Reshaping an antibody against CorA

The target comes from CorA, a magnesium and cobalt transport protein of Paenibacillaceae: MERTPKERLCWLLRLYKDKEIEAETFCDEFHLTYNHDLDDKLTETERVLFREIAAVAARFSPFEEDHQKYPGVYFTTEDVERVVERGMLDDSFFF

The starting binder is an antibody Fv: VH: QVQLVQSGAEVKKPGASVKVSCKAFGYDFTKYDMHWVRQAPGQGLEWVGWIMTYYGYTNYAQKFQGRVTMTRDTSISTAYMELSRLRSDDTAVYYCARAPLRADLLEIWGQGTMVTVSS VL: DIQMTQSPSSVSASVGDRVTIACRASESFDILLNWYQQRPGKAPQLLIYASSKLDSGVPSRFSGSGSGTDFTLTINSLQPEDFATYYCQQMDFDPMTFGGGTKLEIK

Heavy and light chain residues carry the prefixes H: and L:, and target residues carry none. Numbering runs sequentially along each chain.

The site spans a helical stretch with acidic E24, D28 and E29 beside L32, N35 and H36, another with basic R51 and R59, and a patch around K69, Y70 and Y74. All structures and binding outcomes here are computer predictions, not measurements. Each step starts from the working design, the best so far.

H:L101, in CDR-H3, hydrogen bonds to Y74 through its backbone. How does H:L101->N alter recognition? Predicted recognition is about the same, so leucine stays. Asparagine keeps the bond, which needs no particular side chain.

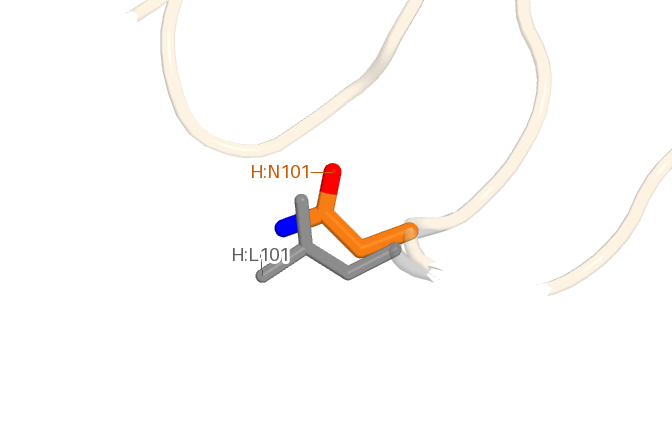
H:L101->N, old side chain gray and new orange, with no target residue (blue in other close-ups) near enough to draw. These views use one predicted model apiece and draw its polar contacts as dashes; the description keeps to bonds found in a majority of the models.

L:F29, in CDR-L1, has no steady target contact. Would L:F29->Y make a poorer binder? No, a better one is predicted, and it is kept. Tyrosine rests against R51, plausibly because aromatic rings pair well with arginine, although L:K53 and L:M91 lose contacts.

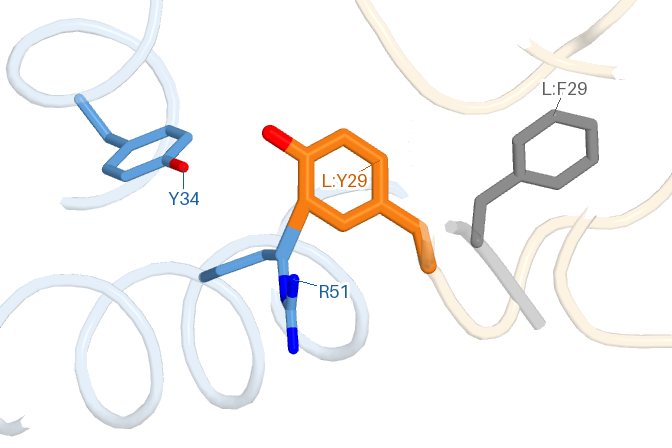
L:F29->Y with Y34 and R51, the old binder overlaid on the new pose.

H:R102 forms salt bridges with E24 and D28, the L:S28 backbone bonds to R51, and L:F93 lies against Y34 and A55. Is binding worse after H:R102->H/L:S28->Y/L:F93->W? No, it is modelled as similar, and nothing is kept. Histidine meets R59 and F60, tryptophan meets R51 and A55, and tyrosine finds no steady partner. New packing may offset the lost bridges.

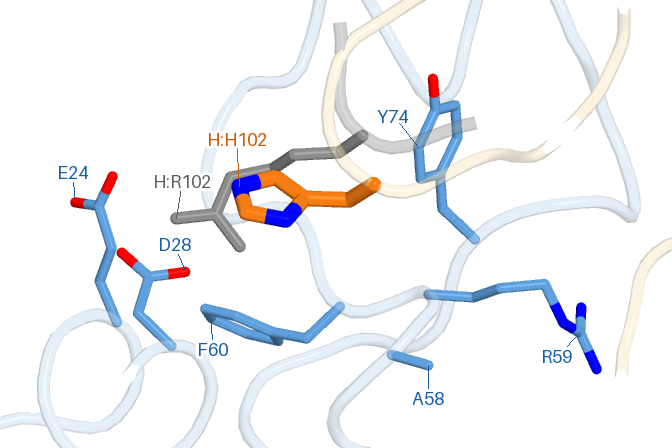
H:R102->H with E24, D28, R59 and F60.

L:D94, in CDR-L3, hydrogen bonds to H36. Is L:D94->Y better, worse or equivalent? Better, by prediction, and it joins the working design. The ring covers H31 and N35, while CDR-H2 gains hydrogen bonds to N35 and H36, suggesting a closer fit for both chains.

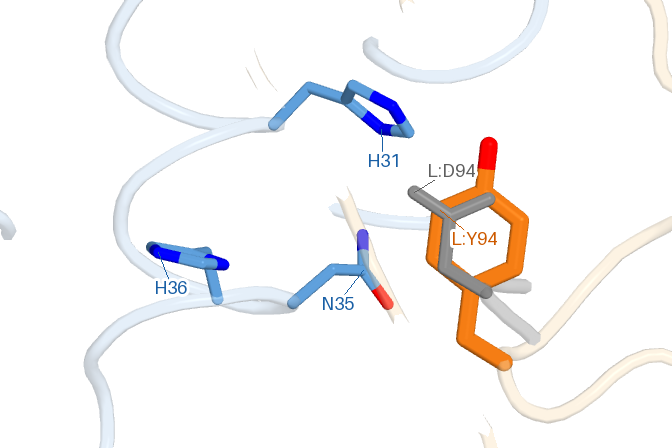
L:D94->Y with H31, N35 and H36.

H:Y55, in CDR-H2, lacks a steady partner. If built, would H:Y55->R beat the working design? Probably not; they are predicted to be even, so it is set aside. The arginine only grazes L32 and finds no salt bridge.

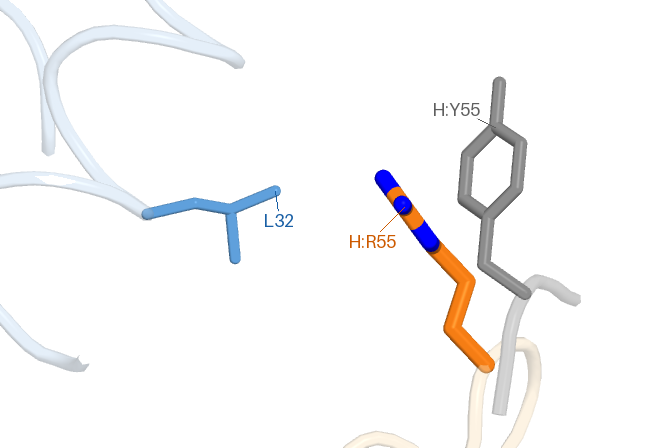
H:Y55->R with L32.

H:K31, H:Y55 and H:D104 make no lasting target contacts. How does H:K31->R/H:Y55->R/H:D104->P affect recognition? Predicted recognition improves, and all are carried forward. H:R55 now pairs with D28 and E29, H:P104 sits against R59, and H:R31 stays free. Since H:Y55->R alone was neutral, its companions seem to matter, perhaps through proline stiffening CDR-H3.

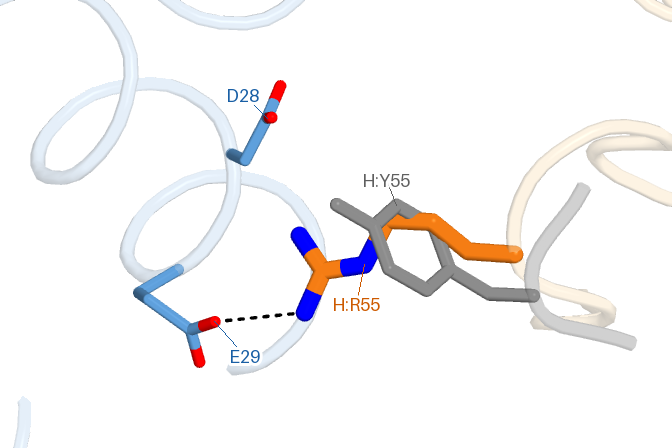
H:Y55->R with D28 and E29.

H:D28 has no steady partner, H:E107 hydrogen bonds to Y70, and L:M91 brushes R59 and V73. Suppose H:D28->T/H:E107->D/L:M91->Q were present: would binding suffer? Yes, in the prediction, so they are dropped. These positions largely keep their contacts, but H:P104 leaves R59 and H:R98 nears the like-charged K69, which may explain the loss.

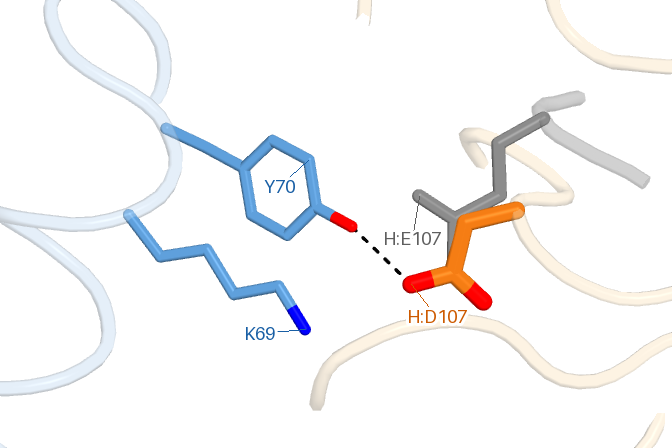
H:E107->D with K69 and Y70.

L:D92 forms a salt bridge with R59. Is the binder worse after L:D92->Y? No, computed binding is about level, and aspartate stays. Tyrosine leans on A55, and this, with contacts gained elsewhere, may compensate for the bridge.

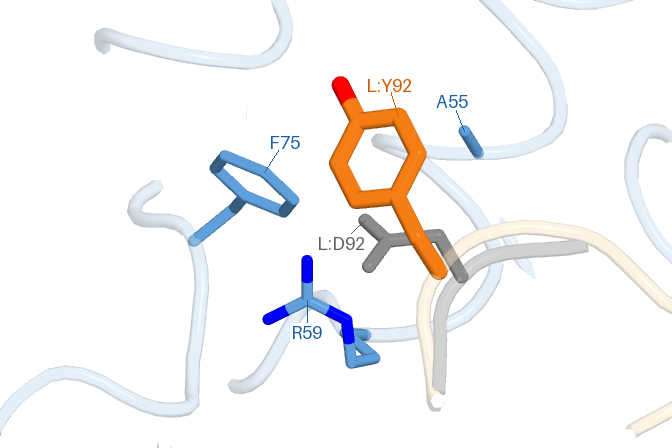
L:D92->Y with A55, R59 and F75.

H:P100 touches Y70, H:L101 bonds to Y74, L:A50 skims G72 and V73, and L:Y94 covers H31 and N35. Is H:P100->A/H:L101->W/L:A50->V/L:Y94->P better, worse or equivalent? Predicted binding is worse, and the set is discarded. Tryptophan reaches F60, S61 and F63, but the H31 contact, the E24 salt bridge and the H:P104 contact with R59 disappear. Those losses may outweigh the added packing.

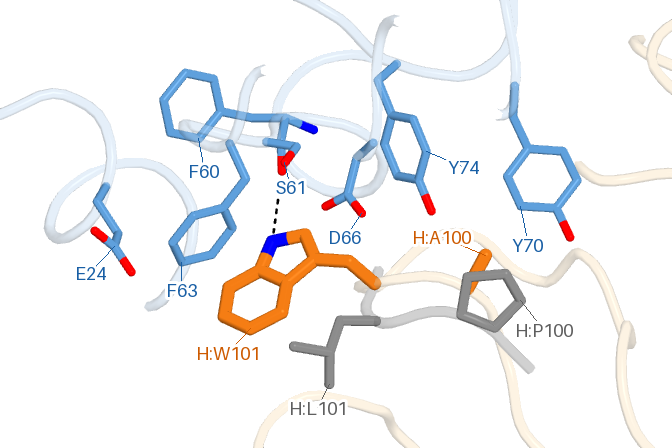
H:P100->A/H:L101->W with F60, F63, Y70 and Y74.

H:Y57 rests on L32, L:E27 pairs with R51, and L:Y94 still covers H31 and N35. Would H:Y57->V/L:E27->W/L:Y94->H outdo the working design? It is expected to fall short, and is not kept. Valine and histidine hardly reach their partners and tryptophan forfeits the salt bridge, so any of them could contribute.

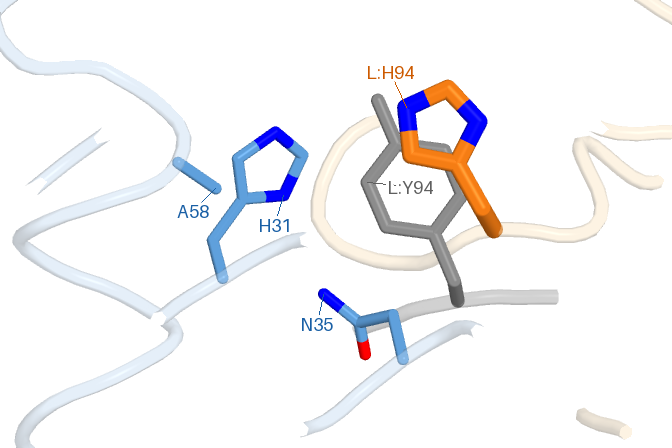
L:Y94->H with H31, N35 and A58.

H:M52, in CDR-H2, has no stable contact. What does H:M52->K do to recognition? Modelled recognition worsens, so methionine stays. Lysine lies against L32, probably an unfavorable, greasy neighbor for a charge.

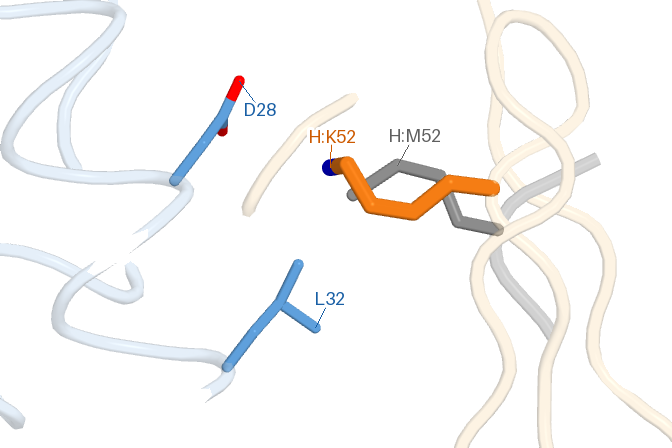
H:M52->K with D28 and L32.

H:Y57 touches L32, framework residue L:Y49 touches Y70 and V73, and H:L106 and L:L33 have no steady target contact. Would H:Y57->I/H:L106->F/L:L33->A/L:Y49->L make a poorer binder? No, a better one is predicted, and it becomes the working design. Isoleucine holds L32, L:L49 loosens its contacts, and H:F106 and L:A33 remain off the target. Elsewhere, H:E107 settles against Y70 and L:Y29 moves from R51 to E52. The contacts do not clearly explain the gain.

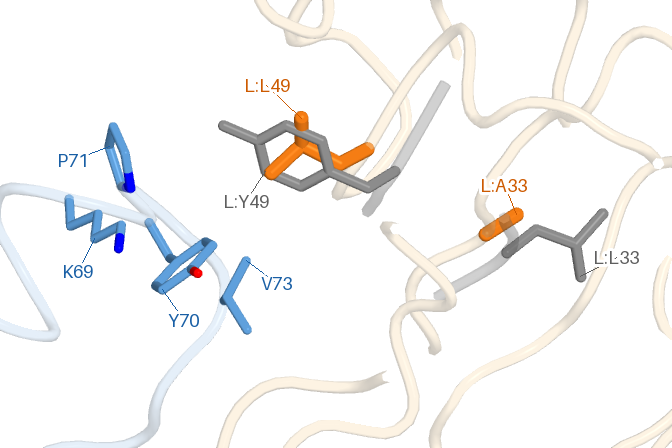
L:L33->A/L:Y49->L with K69, Y70, P71 and V73.

H:M52 now touches L32, H:E107 bonds to Y70, and L:F93 lies across R51 and A55. Is binding worse after H:M52->K/H:E107->D/L:F93->L? Yes, far worse by prediction, and all are dropped. Lysine gains a salt bridge with D28, but aspartate scarcely reaches Y70 and leucine only skims Y34 and N35. The new bridge apparently cannot cover the losses.

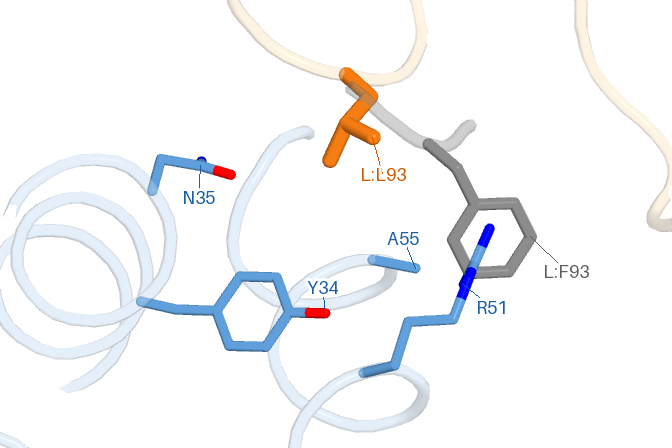
L:F93->L with Y34, N35, R51 and A55.

H:N59 bonds to the N35 backbone, H:L101 bonds to Y74, L:K53 grazes P71, and L:F93 covers R51 and A55. Does H:N59->Q/H:L101->I/L:K53->I/L:F93->D come out better, worse or equivalent? Computed binding is worse, so the working design stands. Glutamine bonds to H31, aspartate pairs with R51, and the isoleucines keep the old contacts. Losing the aromatic ring is one possible cause.

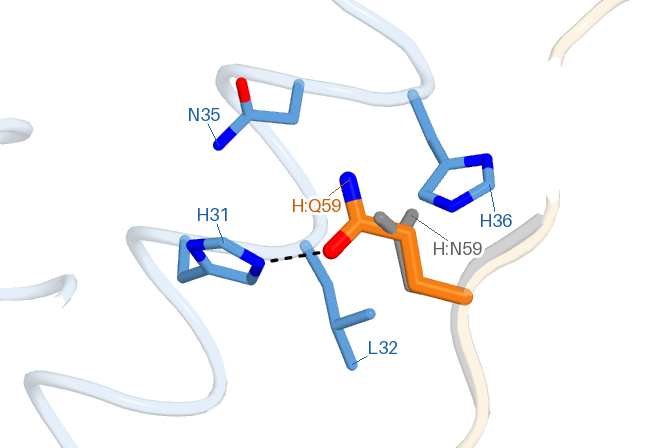
H:N59->Q with H31, L32, N35 and H36, the old binder overlaid on the new pose.

The L:M91 backbone now hydrogen bonds to R59. If built, would L:M91->Q beat the working design? No, it is predicted to fall far short, and methionine stays. The bond disappears, H:P104 leaves R59, and H:R98 approaches K69. Methionine may support the neighboring loops in a way polar glutamine cannot.

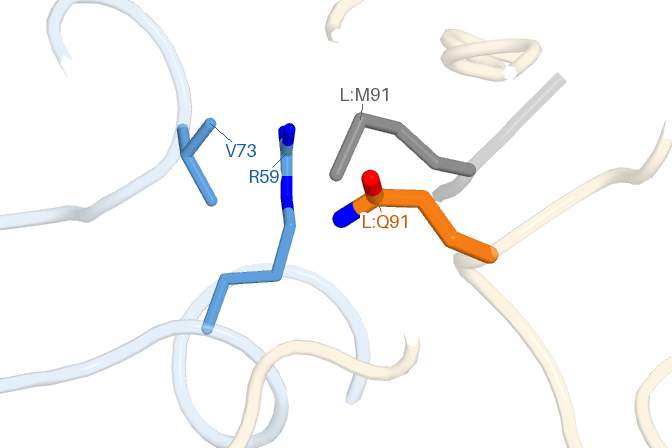
L:M91->Q with R59 and V73.

H:A103, in CDR-H3, nestles against Y74. How does H:A103->S change recognition? Predicted recognition worsens sharply, and alanine stays. Serine still touches Y74, but H:R102 loses E24, H:P104 loses R59, and H:R98 again nears K69. A hydroxyl in this spot may shift the whole loop.

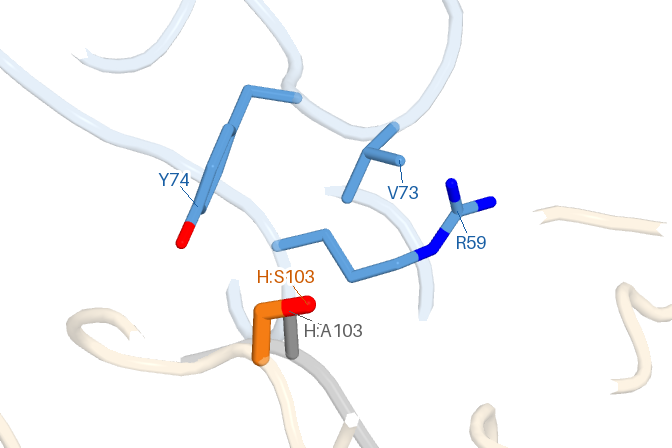
H:A103->S with R59, V73 and Y74.

The best design overall carries H:K31->R/H:Y55->R/H:Y57->I/H:D104->P/H:L106->F and L:F29->Y/L:L33->A/L:Y49->L/L:D94->Y. It is predicted to bind far better than the start, with moderate confidence in the modelled interface.

Its sequence is: VH: QVQLVQSGAEVKKPGASVKVSCKAFGYDFTRYDMHWVRQAPGQGLEWVGWIMTYRGITNYAQKFQGRVTMTRDTSISTAYMELSRLRSDDTAVYYCARAPLRAPLFEIWGQGTMVTVSS VL: DIQMTQSPSSVSASVGDRVTIACRASESYDILANWYQQRPGKAPQLLILASSKLDSGVPSRFSGSGSGTDFTLTINSLQPEDFATYYCQQMDFYPMTFGGGTKLEIK

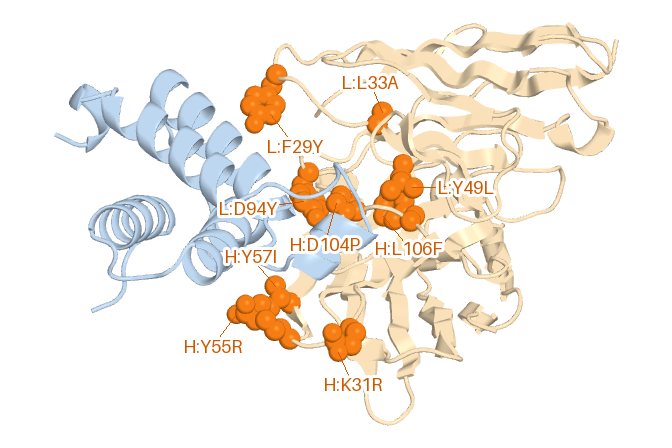
The final complex, target pale blue and binder pale orange, with side chains that differ from the start as orange spheres.

For this target, the predictions favor light chain aromatics against the helices. Tyrosines at L:29, near R51 and E52, and L:94, on H31 and N35, each help as single replacements. A ring at L:93 also looks preferable, though that evidence comes from combined changes. The favored design meets the acidic patch with arginines at H:55 and H:102, L32 with nonpolar H:M52 and H:I57, R51 with L:E27, R59 with H:P104, and Y70 with the long reach of H:E107.

The predictions tolerate asparagine at H:101 and tyrosine at L:92, but strongly favor nonpolar H:A103 and L:M91 over serine and glutamine. They also argue against lysine at H:52, and against changes that pull H:P104 off R59 or bring H:R98 toward K69.